The binder covers a largely hydrophobic surface of TnsA endonuclease from Nostocales, where a strand lies among several helices and charged side chains dot the rim.

The target sequence, which may be one domain of the protein: MKMNTIIWWESQIERDYIYLLEIDKSVLAYQGQPFRITYSDNGILRTYTPDFWVTRPDKQQVVEVKPVSKINSPENLNLFRHIHILCQQQGREFVVVTDTMIRIQPKLNVIRIWGNEIRA

The starting design, a 72-residue minibinder: MSLEEARRLRAELIREMIEAARRGDLKRFGELFEEWIRRLAGYPNPDVGLQLPSSVFVALADAVERLRRAAQ

Predicted complex (target, then binder):
């Protein structure tokens, strides 16, 4: 059982990712929308709330889950640049996960197979 | 393919995506990203295909910015 004080999803992609976190044996814990990050964008203060905070035995990850169709928008690319720098400064890993990465994952496809294997 | 082979491919695709972005070759970047999807994102160990480092997307961001400025 992986600890999360509040499990919720804003989109189907995030729900699918949560399933993958739950079955990943290297995930010790995760939190949705764990904290707000304030950063300076050319003198303008902006805020960002990561989709997930994921704890593994040897690292902690800030995770953004984003549809691939929105990855290259100016807003998202600018966000990735700033958050990448902040995470490097804090010794934390910043990871971007797309819907196409999540949906092609065989463990999602195997969730239906898992149901069969567990019931058998 | 073996986990060792998958991790070698992962490292190669990451390097190639960053290099393509740095030279402004966004068509090649997209082809490499699709290769990642086809070969790595579905790999049974999720830590292989679900952990694309942000440095790839930073390189993309820099490339897009350079192209936008060149078009002004």
């Amino acid at each position: 059982m992986k600890m999360n004080t509040i499990i919720w999803w804003e989109s189907q992609i995030e729900r699918d990712y949560i399933y993958l976190l739950e079955i990943d044996k290297s995930v010790l814990a995760y939190q949705g929308q764990p904290f707000r990050i304030t950063y300076s964008d050319n003198g303008i203060l902006r805020t960002y709330t990561p989709d997930f905070w994921v704890t593994r035995p040897d690292k902690q990850q800030v995770v953004e889950v984003k549809p691939v169709s929105k990855i290259n928008s100016p807003e998202n690319l600018n966000l990735f640049r700033h958050i990448h720098i902040l995470c490097q400064q804090q010794g934390r890993e910043f990871v971007v996960v797309t819907d196409t990465m999540i949906r092609i994952q065989p463990k999602l496809n195997v969730i239906r197979i898992w149901g069969n294997e567990i019931r058998a | 393919m073996s986990l060792e082979e998958a991790r070698r491919l992962r490292a190669e695709l990451i390097r190639e995506m960053i290099e393509a972005a740095r030279r402004g070759d966004l068509k090649r970047f997209g082809e490499l990203f699709e290769e990642w999807i086809r070969r790595l994102a579905g790999y049974p160990n999720p830590d292989v295909g679900l952990q694309l480092p942000s440095s790839v997307f930073v390189a993309l961001a820099d490339a897009v910015e350079r192209l936008r400025r060149a078009a002004q």

All structures and outcomes here are model predictions, and experiments might show otherwise. Each design makes a mutation in the incumbent, the best binder so far.

Q: Is predicted binding gained or reduced with Leu60 to Tyr?

A: Gained, and this design becomes the incumbent. Leu60, in the binder's third helix, rests against target Leu77. Tyrosine keeps that contact and reaches target Asn72, while binder Val58 and Ala61 settle against target Arg81 and binder Val64 leaves Leu77. The larger ring probably covers this patch more fully.

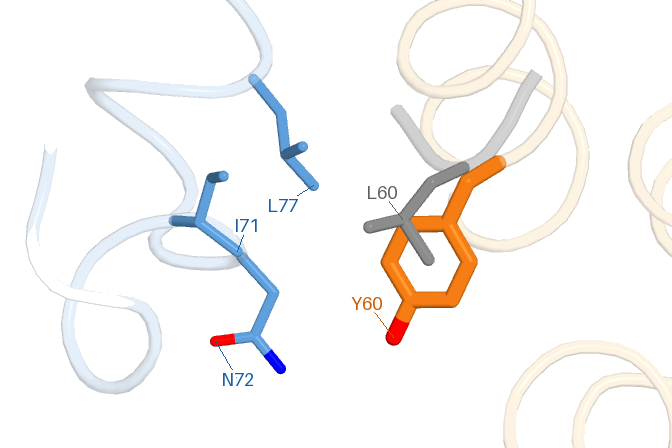
Leu60 to Tyr near target Ile71, Asn72 and Leu77, with the old side chain gray, the new one orange and target residues blue. In every panel, a dashed line is a polar contact in that particular model; some don't hold up in repeat predictions, and the text doesn't count them.

Q: How does the Lys27 to Arg design fare against the incumbent?

A: About equally, by prediction, so the incumbent stays. Neither positive side chain at this second-helix position makes lasting contact with the target.

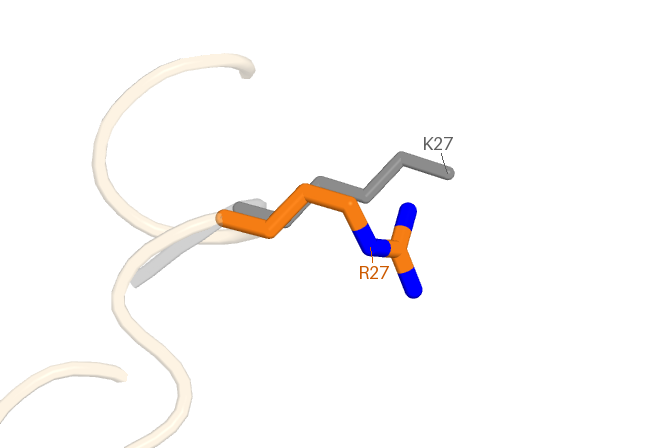
Lys27 to Arg, with no target residue close enough to draw.

Q: Is Glu65 to Met predicted to be better, worse or the same?

A: Worse. Glu65, in the third helix, only grazes target Arg81, and with methionine the complex cannot be placed reliably. Losing a negative charge near that arginine may matter, but so faint a contact explains little.

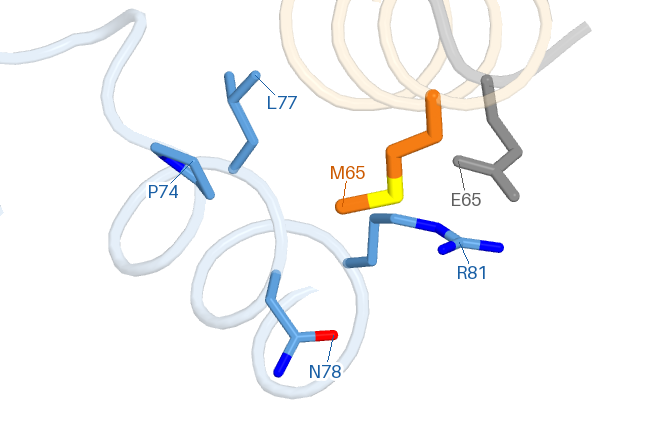
Glu65 to Met near target Pro74, Leu77, Asn78 and Arg81.

Q: Does Ala61 to Val raise or lower predicted binding?

A: It lowers it sharply. Ala61 nestles against target Leu77 and Arg81, with its backbone hydrogen-bonded to the arginine. Valine yields no trustworthy arrangement, suggesting that a branched side chain cannot fit where these helices meet.

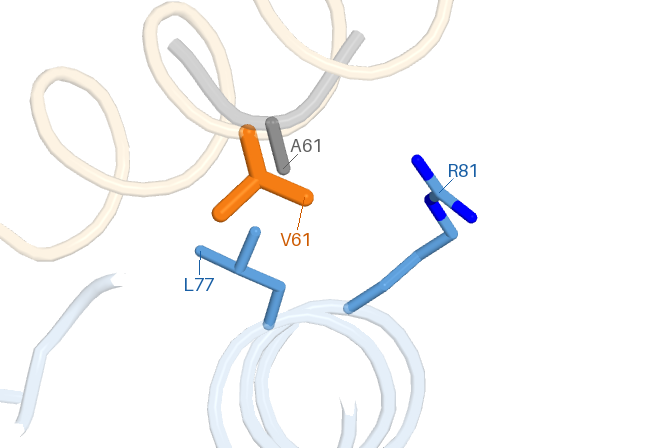
Ala61 to Val near target Leu77 and Arg81.

Q: How does Ala41 to Ser compare with the incumbent?

A: It is predicted to fare better, and takes over with Tyr60 retained. In the loop after the second helix, both residues touch target Met101 and bond through their backbone to target Gln105. Serine adds a hydroxyl, but the unchanged contacts leave the gain unexplained.

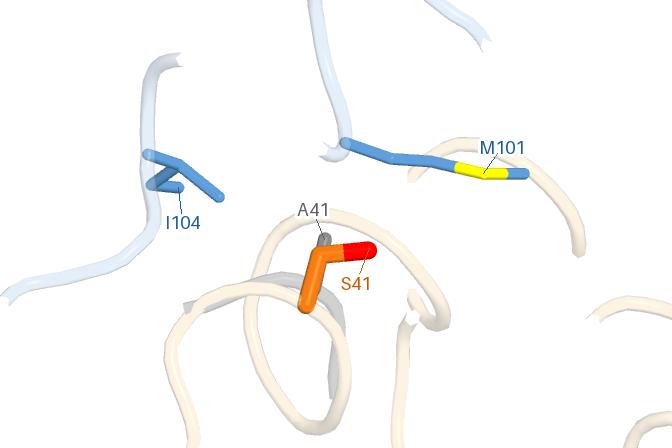
Ala41 to Ser near target Met101 and Ile104.

Q: Is Asp47 to Tyr better, worse or the same in the model?

A: Worse in the model. Asp47, in the binder's loop, sits near the like charge of target Asp24. Tyrosine removes that pairing, leans on target Arg56 and hydrogen-bonds to target Lys59. However, binder Gln51 loses its bond to Lys59 and binder Ala61 its packing on target Arg81, which may offset the new contacts.

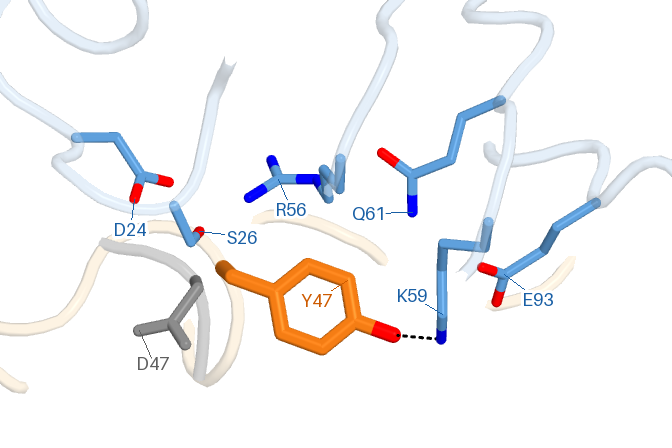
Asp47 to Tyr near target Asp24, Arg56, Lys59 and Glu93.

Q: Is predicted binding gained or reduced with Leu50 to Ala?

A: Gained, by a large margin, and Ala50 joins Tyr60 and Ser41 in the incumbent. Leu50, in the loop, presses on target Leu20, Met101 and Ile102, whereas alanine merely brushes them.

The binder shifts: its Pro46 meets target Leu20 and Ile23, and its Gln51 trades target Lys59 for a hydrogen bond to target Tyr17. The backbones of binder Ser41 and Tyr43 release target Gln105. Leucine's bulk may have held the loop out of a better seat.

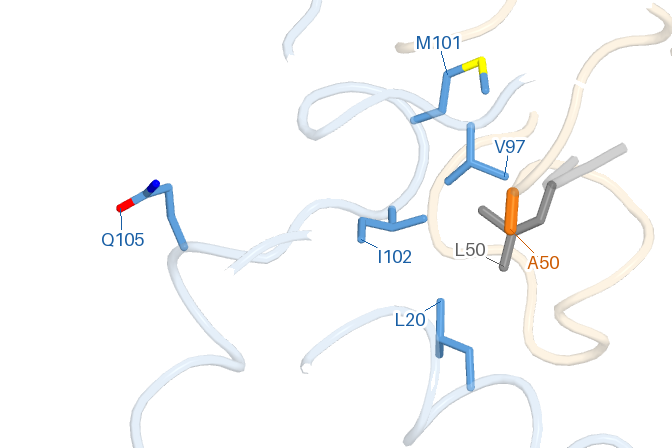
Leu50 to Ala near target Leu20, Met101, Ile102 and Gln105.

Q: How does the Ser41 to Ala design fare against the incumbent?

A: Far worse, by prediction. In the shifted complex, Ser41 hydrogen-bonds to the backbone of target Met101. Alanine has no hydroxyl to do so. It touches target Met101 and Ile104, the backbone bonds to target Gln105 return, and binder Pro46 leaves target Ile23. The hydroxyl seems to anchor the loop's new position.

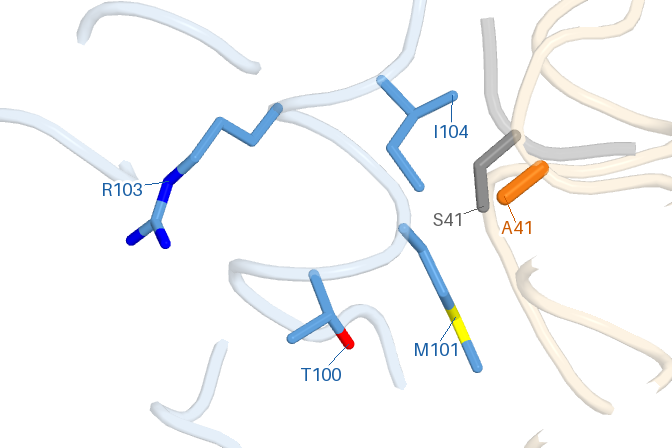
Ser41 to Ala near target Thr100, Met101, Arg103 and Ile104.

Q: Is Ile37 to Leu predicted to be better, worse or the same?

A: Worse. Both second-helix side chains lie against target Thr100 and Met101, and the leucine design adds a backbone bond to target Arg103. Yet binder Phe33 loses Met101, so isoleucine's shape may better support the packing around that methionine.

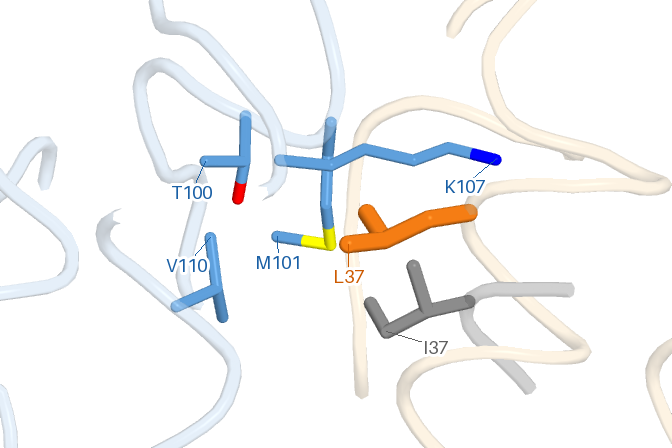
Ile37 to Leu near target Thr100 and Met101.

Q: With Ala50 now in place, does Asp47 to Tyr raise or lower predicted binding?

A: It lowers it again. Tyrosine escapes the repulsion from target Asp24, rests on target Arg56 and hydrogen-bonds to target Lys59 and Glu93. No other contact is lost this time, so the contacts do not account for the decline, and the earlier losses cannot be the whole story.

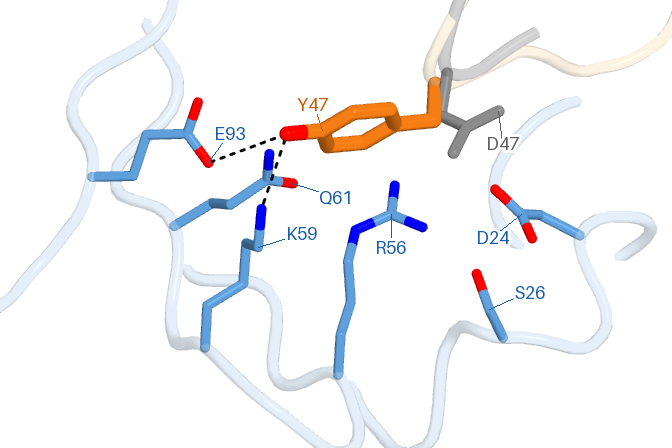
Asp47 to Tyr in the Ala50 design, near target Asp24, Arg56, Lys59 and Glu93.

Q: How does Asn45 to Asp compare with the incumbent?

A: It is predicted to fare worse. Asn45, in the loop, has no steady partner, while aspartate puts a negative charge near target Asp24. Binder Asp47 turns to a salt bridge with target Lys59, and binder Pro46 loses target Ile23. Repulsion plausibly unsettles the loop.

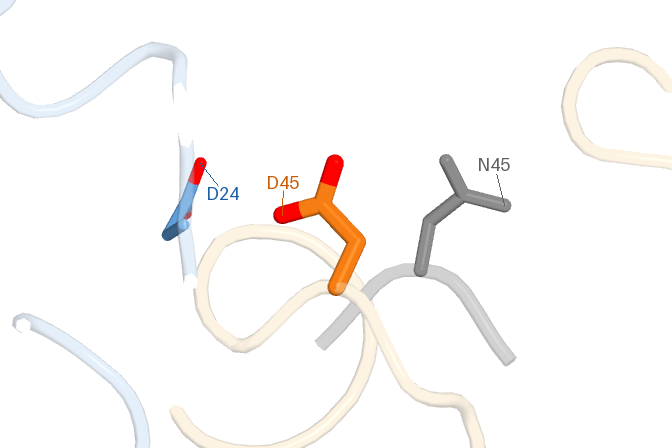
Asn45 to Asp near target Asp24.

Q: Is Arg39 to Pro better, worse or the same in the model?

A: Far worse in the model. Arg39 has no regular contact with the target, yet proline leaves the complex without a dependable placement. Lacking a backbone amide hydrogen, proline probably disrupts the second helix, which carries binder Phe33 and Ile37.

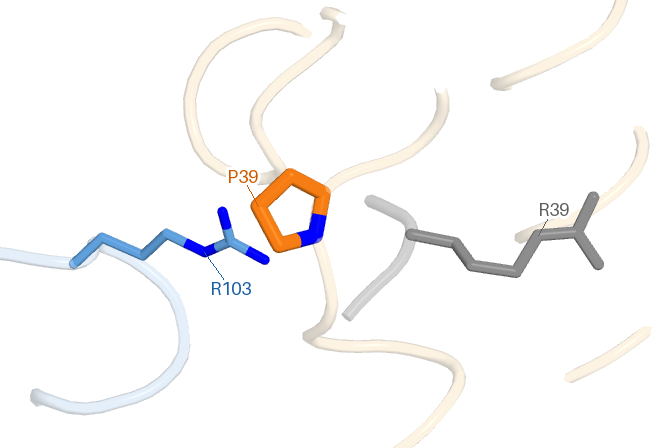
Arg39 to Pro, laid onto the earlier design's pose, near target Arg103.

Q: Is predicted binding gained or reduced with Asp62 to Glu?

A: Neither; it is about unchanged, and Asp62 stays. This third-helix aspartate forms a salt bridge with target Arg81. The longer glutamate hardly reaches into contact, and the backbone bond from binder Ala61 to Arg81 goes too. The exact geometry seems dispensable, at least while the charge remains.

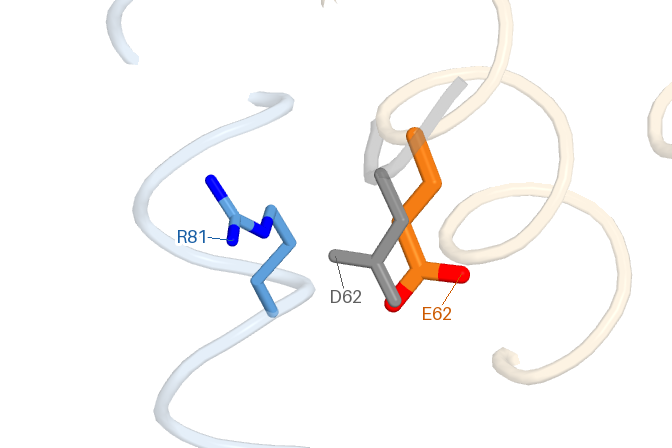
Asp62 to Glu near target Arg81.

Q: How does the Ser54 to Phe design fare against the incumbent?

A: Far worse, by prediction. Ser54, early in the third helix, hydrogen-bonds to target His84 and, through both side chain and backbone, to the backbone of target Phe94. Phenylalanine gives no convincing complex, probably because it lacks the hydroxyl and crowds a tight site.

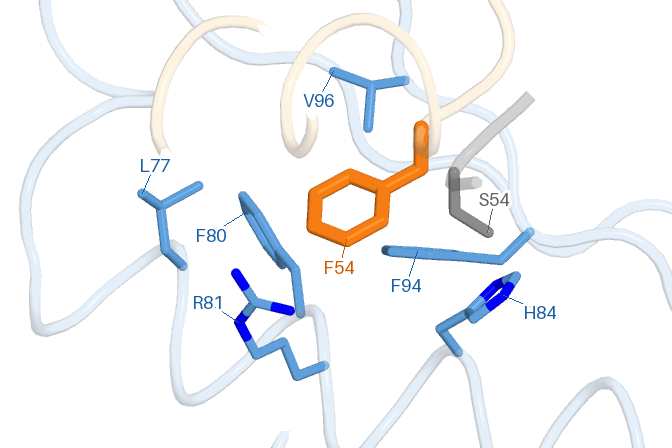
Ser54 to Phe near target Phe80, His84, Phe94 and Val96.

Q: Is Ser41 to His predicted to be better, worse or the same?

A: Worse. Histidine spreads over target Met101, Arg103, Ile104 and Pro106 but gives up serine's bond to the Met101 backbone. As with alanine, binder Pro46 leaves target Ile23. Broader contact apparently cannot replace that well-placed hydroxyl.

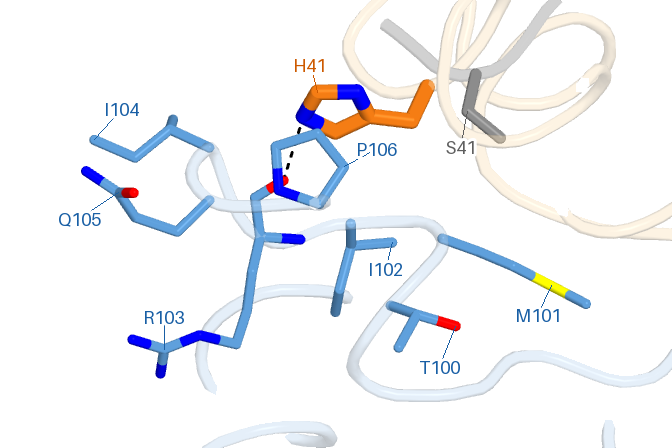
Ser41 to His near target Met101, Arg103, Ile104 and Pro106.

Q: Does Ala50 to Tyr raise or lower predicted binding?

A: It lowers it greatly. Where alanine skims the surface, tyrosine presses on target Tyr17 and Leu20 and hydrogen-bonds to target Asp24. Binder Pro46 moves from target Leu20 and Ile23 to target Arg56. As with leucine, bulk here seems to keep the loop from its favored seat.

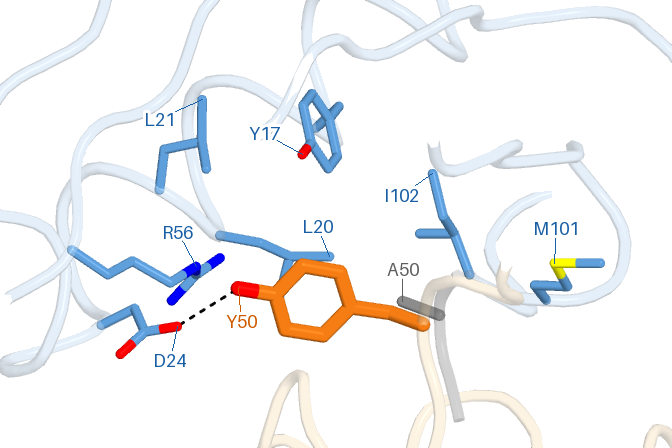
Ala50 to Tyr near target Tyr17, Leu20 and Asp24.

Q: How does Gln51 to Asp compare with the incumbent?

A: About equally, by prediction, and Gln51 stays. The shorter aspartate keeps this loop position's contact with target Val95 but drops the hydrogen bonds to target Tyr17 and Gln61. Those bonds appear to contribute little on balance.

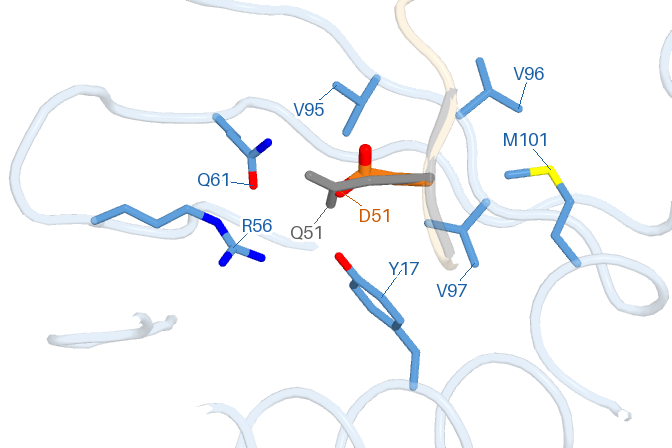
Gln51 to Asp near target Tyr17, Gln61 and Val95.

The best design overall carries Leu60 to Tyr, Ala41 to Ser and Leu50 to Ala. It is predicted to bind far better than the start, with a confidently modelled interface.

Its sequence: MSLEEARRLRAELIREMIEAARRGDLKRFGELFEEWIRRLSGYPNPDVGAQLPSSVFVAYADAVERLRRAAQ

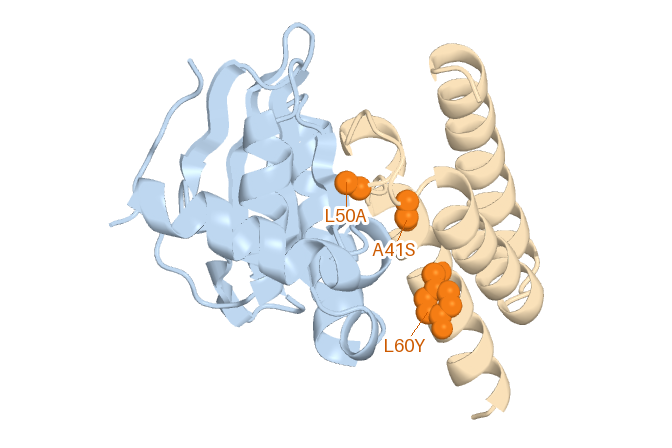
The final complex, with the target pale blue, the binder pale orange and side chains that differ from the start as orange spheres.

For this target, the predictions favor hydrophobic cover combined with small residues where the fit is close. Binder Phe33, Ile37 and Leu52 surround target Met101, and Leu52 also pairs its backbone with target Val96. Binder Phe57 lies against target Ile71, Phe80 and Val96, while an aromatic Tyr60 covers target Leu77. Of these, only positions 37 and 60 were varied.

The predictions also favor small hydroxyl side chains at binder positions 41 and 54, bonding to the target's backbone, and alanine at 50 and 61, with binder Pro46 seated on target Leu20 and Ile23. Either acid serves at binder position 62, near target Arg81. They disfavor bulk at binder positions 41, 47, 50, 54 and 61, leucine at 37, methionine at 65, proline within the second helix, and added negative charge near target Asp24.